# Nanobody design against a RelE/ParE family toxin

The target is a type II toxin-antitoxin system RelE/ParE family toxin.

Target sequence: MFHLLIEQEQVDKINSFDEKSRRITKEKLLSLRENPYPGKRGDKEKLCLKDGYVLYRLHIGRTWTAFYRIYDEDKAVKILDVMPIEQAHKKYGHFRSFSE

Starting nanobody, numbered sequentially along the chain: QVQLQESGGGLVQAGGSLRLSCAASGSTFRSYSFDWDRQAPGKQRELVATIERGGSTNYADSVKGRFTISRDNAKNTVYLQMNSLKPEDTAVYYCNAKRRVRASIQIIYWGQGTQVTVSS

Structure prediction before any mutation:
């Protein structure tokens, strides 16, 4: 299993969610410990910056998106941002999907 | 690696007591600090109690004098003793384990929660 690493700022943000959003977000983030890589479910995507930096995106219900990095040698997943999908388009919309 | 399982929730009358348990699997229990938080529908999450690796504790004002957090390193278990329960204590209670790895970055584990319902 992977360790789940997170900035305290993101923990505080998640803790500010309504009860349903907080519960669903915690459940989906914990699922990354078993398999953080994109697969058949389609809830995870690999994203690339123009510099070749890699991020991953996890869809959480209909409303939330999480961005994370995978450190496979350390067996760690670092949660970078959790935000509404519309805010995600504004902040991360310049990333290109790696889906190929 | 740590996995958390809460137990001990249930229905209790006001003025009653419950003891919640948080069993942690894994060999590194002693390196983690633990907290209990709670959340009811329509309410914000509330940090209830914390216990550090060295045993230092902290409590929310709403529970001071009524709740006691403790840890048993031999059993890899954290407890929340809840006395003088009030209907306002009704919530899902979550156990969380944390270990700081860098200044602002931590390893975190969340339990799935246990329901506590206090009837009047």
């Amino acid at each position: 299993m992977f360790h789940l690493l997170i900035e305290q700022e993101q923990v505080d943000k998640i803790n500010s969610f309504d009860e349903k959003s907080r519960r669903i977000t915690k459940e989906k983030l914990l699922s990354l410990r078993e398999n953080p890589y994109p697969g058949k479910r389609g809830d995870k995507e690999k994203l690339c910056l123009k510099d070749g930096y890699v991020l991953y995106r996890l869809h959480i219900g209909r409303t939330w998106t999480a961005f994370y990095r995978i450190y496979d040698e350390d067996k760690a997943v670092k949660i970078l941002d959790v935000m509404p999908i519309e805010q995600a388009h504004k902040k991360y919309g310049h990333f290109r999907s790696f889906s190929e | 690696q740590v996995q958390l399982q809460e137990s001990g929730g249930g229905l209790v009358q006001a003025g009653g007591s419950l003891r919640l348990s948080c069993a942690a699997s894994g060999s590194t229990f002693r390196s983690y600090s633990f907290d209990w938080d709670r959340q009811a529908p329509g309410k914000q999450r509330e940090l209830v109690a914390t216990i550090e690796r060295g045993g230092s504790t902290n409590y929310a004002d709403s529970v001071k004098g009524r709740f006691t957090i403790s840890r048993d390193n031999a059993k890899n278990t954290v407890y929340l003793q809840m006395n003088s329960l009030k209907p306002e204590d009704t919530a899902v209670y979550y156990c969380n384990a944390k270990r700081r790895v860098r200044a602002s970055i931590q390893i975190i584990y969340w339990g799935q929660g246990t329901q506590v319902t206090v009837s009047s």

All structures and binding effects described here are computed, and would need to be confirmed by experiment.

## I105G

The mutation I105G, in the nanobody's CDR3, is predicted to weaken binding severely. In the starting design, I105 rests against L5, E7 and K78 on the target's strands. With glycine, the complex cannot be modelled with confidence. Removing the side chain probably costs both nonpolar contact and backbone stiffness.

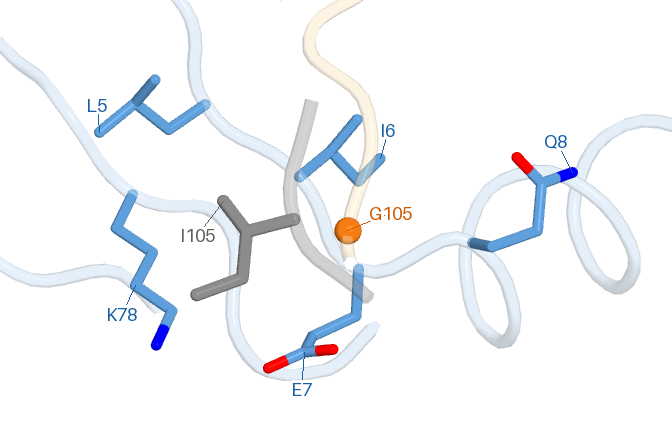
I105G overlaid on the earlier pose near L5, E7 and K78, with the old side chain gray, the new residue orange and target residues blue. In every panel, a dashed line is a polar contact in that particular model; the text counts only contacts that most of the models share.

## Y109F

With Y109F, further along CDR3, predicted binding is greatly reduced. The tyrosine hydrogen-bonds to the target's H3 and lies against R33, whereas the phenylalanine design has no reliable pose. Since the mutation removes only a hydroxyl, this polar spot seems to favor a side chain that can form a hydrogen bond.

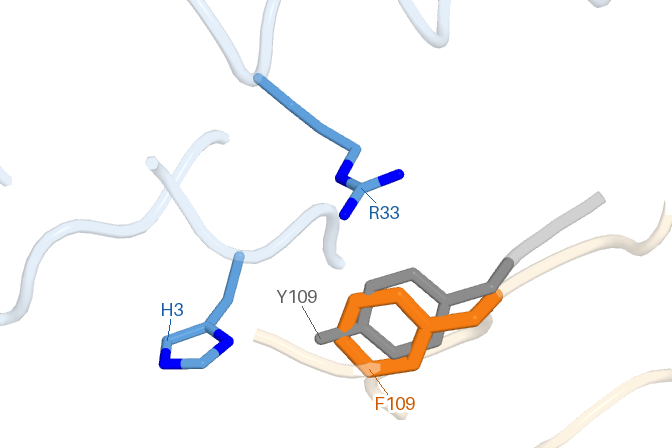
Y109F beside the target's H3 and R33.

## I105H

Placing histidine in CDR3 with I105H is predicted to diminish binding sharply. The model no longer settles on a convincing arrangement. A flat, polar ring may be a poor substitute for the branched hydrocarbon that fits among the target's L5, E7 and K78, so simply having a sizeable side chain here does not appear to be enough.

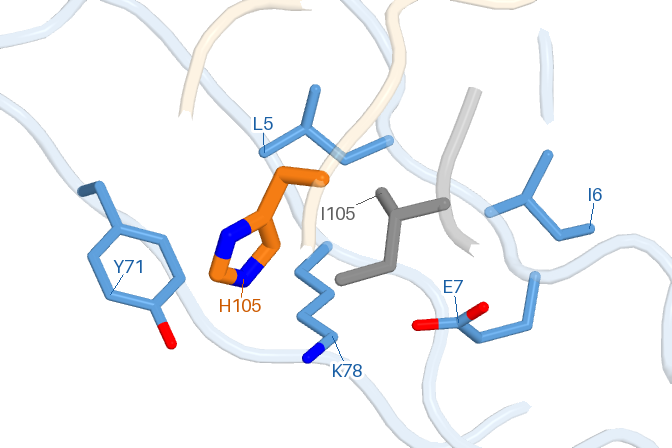
I105H with the target's L5, I6, E7, Y71 and K78.

## S104N

Predicted binding is much reduced by the CDR3 mutation S104N. The serine hydrogen-bonds to the target's E7, and its backbone pairs with that of Q8. Asparagine could in principle do both, yet its binding mode is uncertain. Its shape or backbone preferences may not suit this spot, but the contacts give no clear cause.

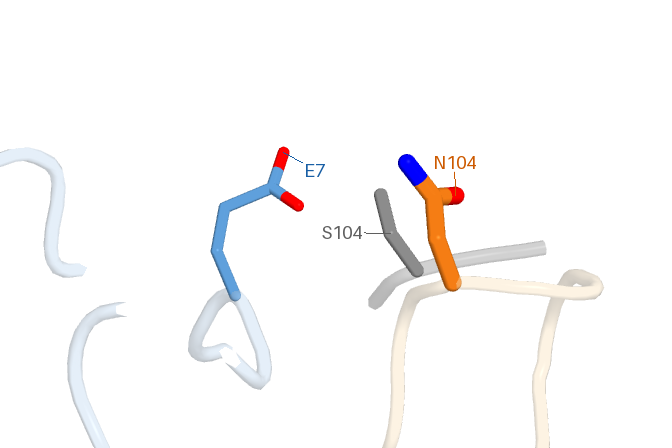
S104N superimposed on the earlier pose, next to the target's E7.

## R100D

R100D reverses a charge in CDR3 and is predicted to weaken binding greatly. The arginine has no consistent contact with the target, and the aspartate design cannot be placed reliably, so contacts do not explain the result. The loop's shape or overall charge may matter.

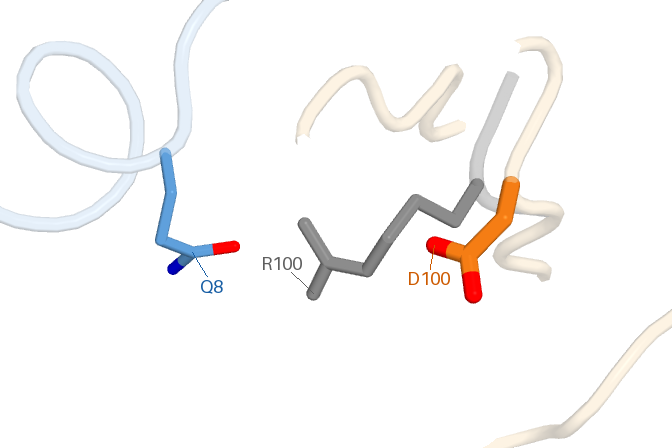
R100D placed on the earlier pose, with the target's Q8.

## S104G, I105K and Y109F

Combining S104G, I105K and Y109F is predicted to diminish binding heavily, and no dependable pose emerges. Glycine removes the hydroxyl that bonds to the target's E7, lysine puts a positive charge near K78, and phenylalanine cannot keep the hydrogen bond to H3. Y109F is damaging by itself, so little can be inferred about the other two. The starting nanobody remains the best design so far.

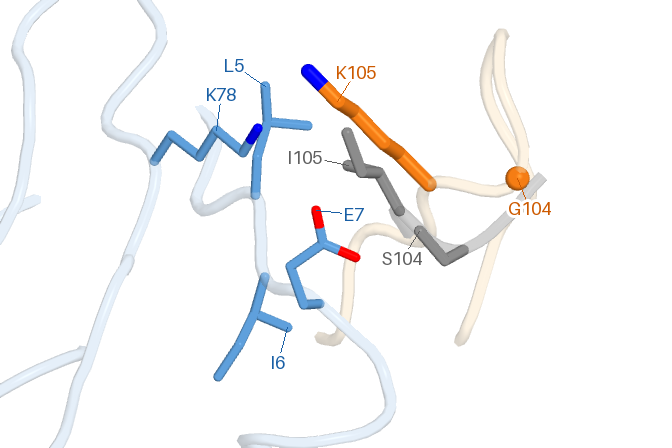
S104G and I105K overlaid on the earlier pose near the target's L5, E7 and K78.

## S104R, I108V and Y109S

When S104R, I108V and Y109S are made together, predicted binding is improved. R104 keeps the backbone hydrogen bond to the target's Q8 but gives up serine's bond to E7, and the neighboring I105 also loses touch with E7. V108 retains the backbone pairing with L4 and the packing against L4 and I6, though it no longer reaches V11. S109 hydrogen-bonds to R33, replacing tyrosine's bond to H3 and its packing on R33.

The backbone pairing thus survives while several side-chain contacts prove dispensable in this combination. Serine also retains a hydroxyl at 109, which phenylalanine lacks. No single mutation can be credited, and all three carry forward in the new best design so far.

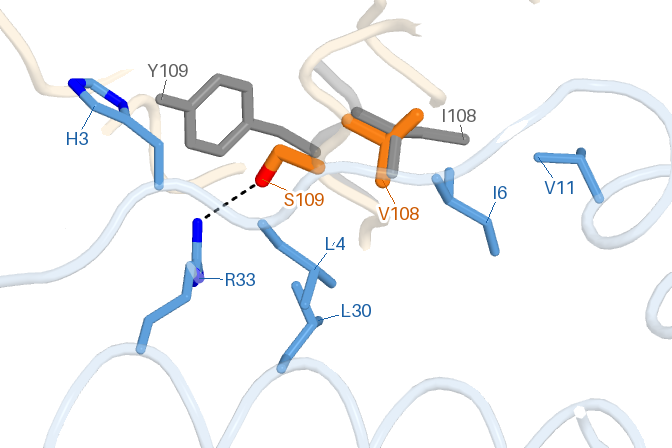
I108V and Y109S among the target's H3, L4, I6, V11 and R33.

## I105P

Adding I105P to the best design so far is predicted to weaken binding drastically. Isoleucine still sits against the target's L5 and K78, while proline leaves the pose unresolved. Proline probably covers that surface poorly and may distort the backbone between binder residues 104 and 106, both of which pair with the target.

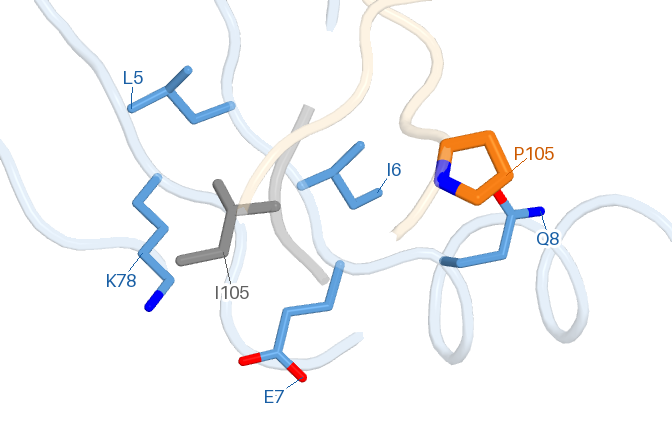
I105P superimposed on the earlier pose near the target's L5, E7 and K78.

## Q106F

The CDR3 mutation Q106F is predicted to boost binding. The backbone hydrogen bond to the target's I6 persists, and glutamine's hydrogen bond to Q8 gives way to a ring packed against that residue. Although Q8 is polar, its methylene groups and flat amide offer a surface for an aromatic ring, which may be worth more than a hydrogen bond that competes with water. F106 becomes part of the best design so far.

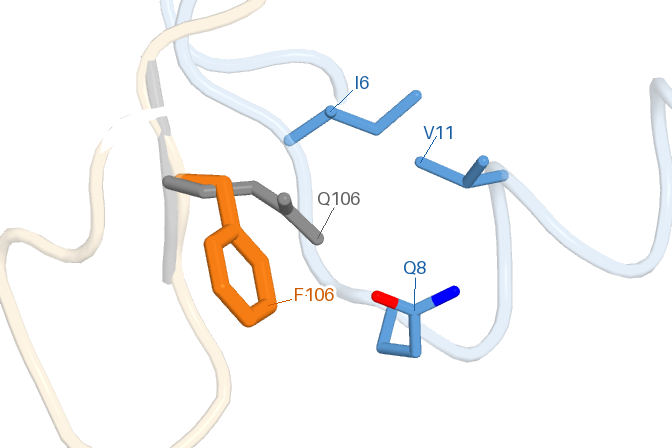
Q106F with the target's I6, Q8 and V11.

## R104K

Predicted binding is essentially unchanged by R104K. Lysine, like arginine, contacts the target through a backbone hydrogen bond to Q8. Both are long, flexible and positively charged, and nothing here appears to need arginine's guanidinium group in particular. The best design so far keeps R104.

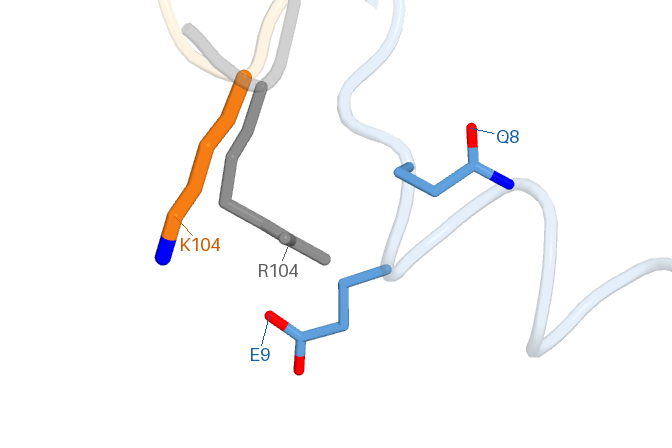
R104K near the target's Q8 and E9.

## F106Y

F106Y leaves predicted binding about the same. Tyrosine preserves both the backbone bond to the target's I6 and the packing against Q8, and its hydroxyl finds no new partner. The ring seems to be the useful feature, and F106 is retained.

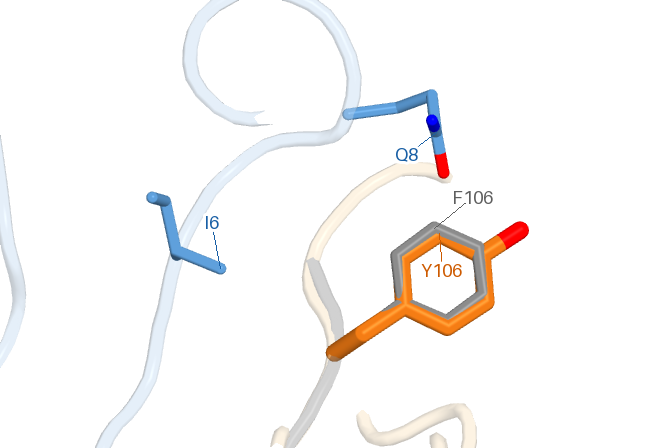
F106Y beside the target's I6 and Q8.

## V101T

With V101T in CDR3, predicted binding is effectively unchanged. Valine only grazes the target's L5, as does the similarly shaped threonine. Swapping a methyl for a hydroxyl probably matters little at the fringe of the interface, and V101 stays.

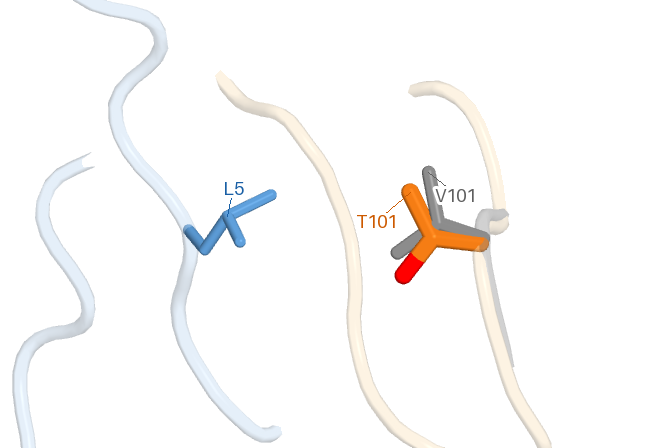
V101T near the target's L5.

## R104L, I107Y and V108M

The set R104L, I107Y and V108M is predicted to diminish binding steeply, with no trustworthy pose. In the best design so far, R104 pairs with the target's Q8 backbone, I107 lies against H3 and L5, and V108 pairs with L4 while packing on L4 and I6. Leucine removes a charge, and tyrosine and methionine replace β-branched residues with longer ones. Crowding or a less stable strand is plausible, but the effects cannot be separated.

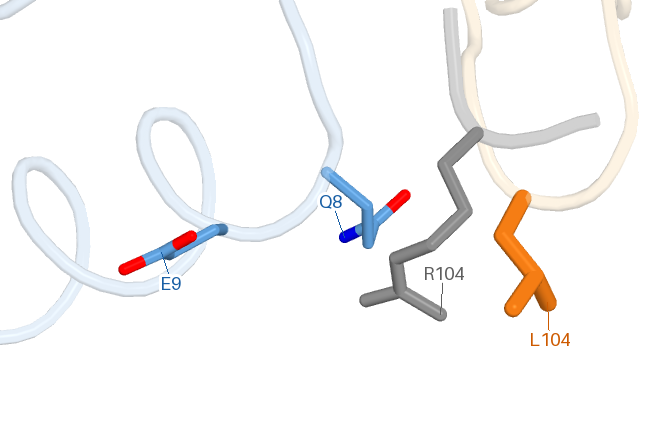
R104L overlaid on the earlier pose near the target's Q8 and E9.

## K98L

Predicted binding is strongly reduced by K98L, near the start of CDR3. In the best design so far, K98 hydrogen-bonds to the target's Q8. Leucine cannot make that side-chain bond and has no lasting contact with the target. The binder's I105 also loses its packing on L5, which suggests that the lysine helps hold the loop in position.

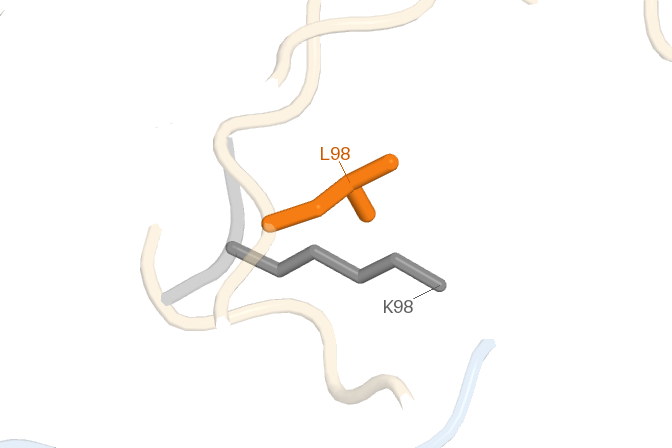
K98L, with the old binder laid onto the new pose and no target residue close enough to be drawn.

## R104P

R104P is predicted to weaken binding substantially. The backbone hydrogen bond to the target's Q8 disappears, and proline makes no stable contact in its place. The pose shifts, and the framework's Q39 loses its bond to the backbone of the target's F17. Proline lacks an amide hydrogen and restricts backbone angles, so it probably disrupts this end of the pairing, with effects that spread beyond CDR3.

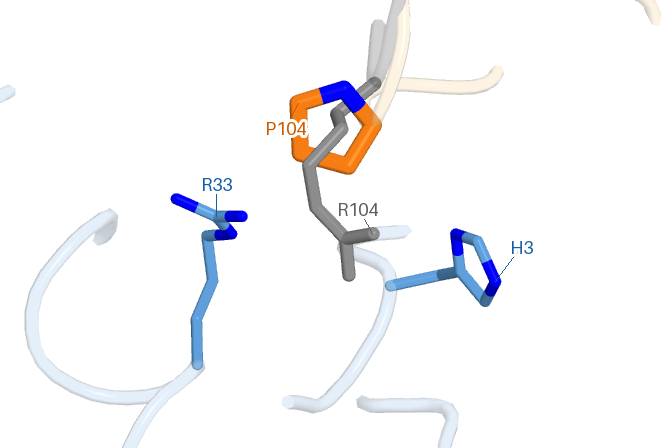
R104P, with the old binder laid onto the new pose and the target's H3 and R33 drawn.

## R104I, I107L and V108T

Together, R104I, I107L and V108T leave predicted binding far weaker, and the nanobody's placement is uncertain. Isoleucine removes the charge at 104, leucine changes the branching of the side chain that meets the target's H3 and L5, and threonine brings a hydroxyl to the nonpolar L4 and I6. Any of these could contribute, as none is tested alone.

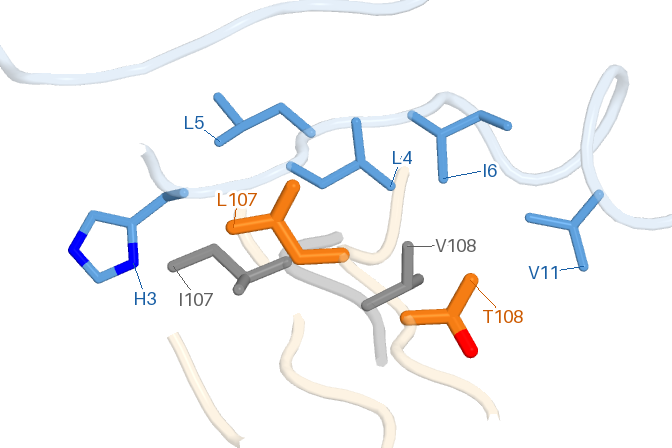
I107L and V108T superimposed on the earlier pose beside the target's H3, L4, L5, I6 and V11.

## The best design overall

The best design carries S104R, Q106F, I108V and Y109S. Its predicted binding is improved over the start, and its interface is modelled with confidence.

Final sequence: QVQLQESGGGLVQAGGSLRLSCAASGSTFRSYSFDWDRQAPGKQRELVATIERGGSTNYADSVKGRFTISRDNAKNTVYLQMNSLKPEDTAVYYCNAKRRVRARIFIVSWGQGTQVTVSS

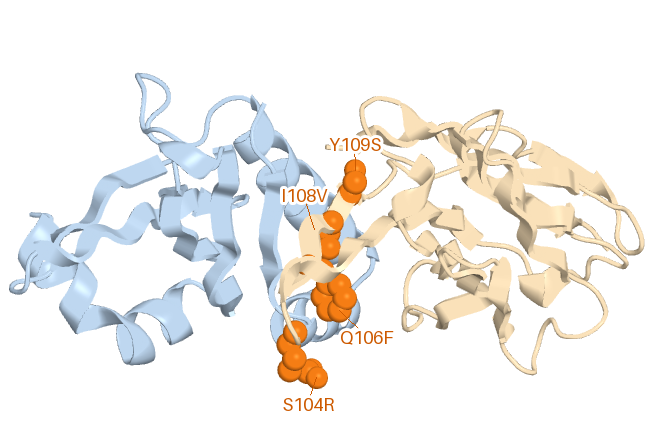
The final complex, with the target pale blue, the nanobody pale orange and the side chains that differ from the start as orange spheres.

## What this target wants from a binder

The predictions favor a CDR3 that runs alongside the target's N-terminal strand, with the backbones of binder residues 104, 106 and 108 bonded to Q8, I6 and L4. Along this stretch they favor arginine or lysine at 104, isoleucine at 105 against L5 and K78, and phenylalanine or tyrosine at 106 against Q8. The best design has branched hydrophobic residues at 107 and 108, although these positions are varied only in combinations. A hydroxyl at 109 appears useful for reaching H3 or R33. K98 and R100 are worth keeping, while 101 accepts valine or threonine.

The framework supplies the rest of the modelled interface, and its contributions are untested by mutation. The binder's W110 packs against the target's L4, K26, L29 and L30, and D37 forms a salt bridge with R22. Q39 hydrogen-bonds to F17 and R22, and Y94 to E19, while the nanobody's N-terminus meets M1 and R33.

The predictions argue against proline at 104 or 105, asparagine at 104, glycine or histidine at 105, phenylalanine at 109, leucine at 98 and aspartate at 100. Overall, they favor leaving the backbone pairing intact and fitting side chains to the surfaces on either side of it.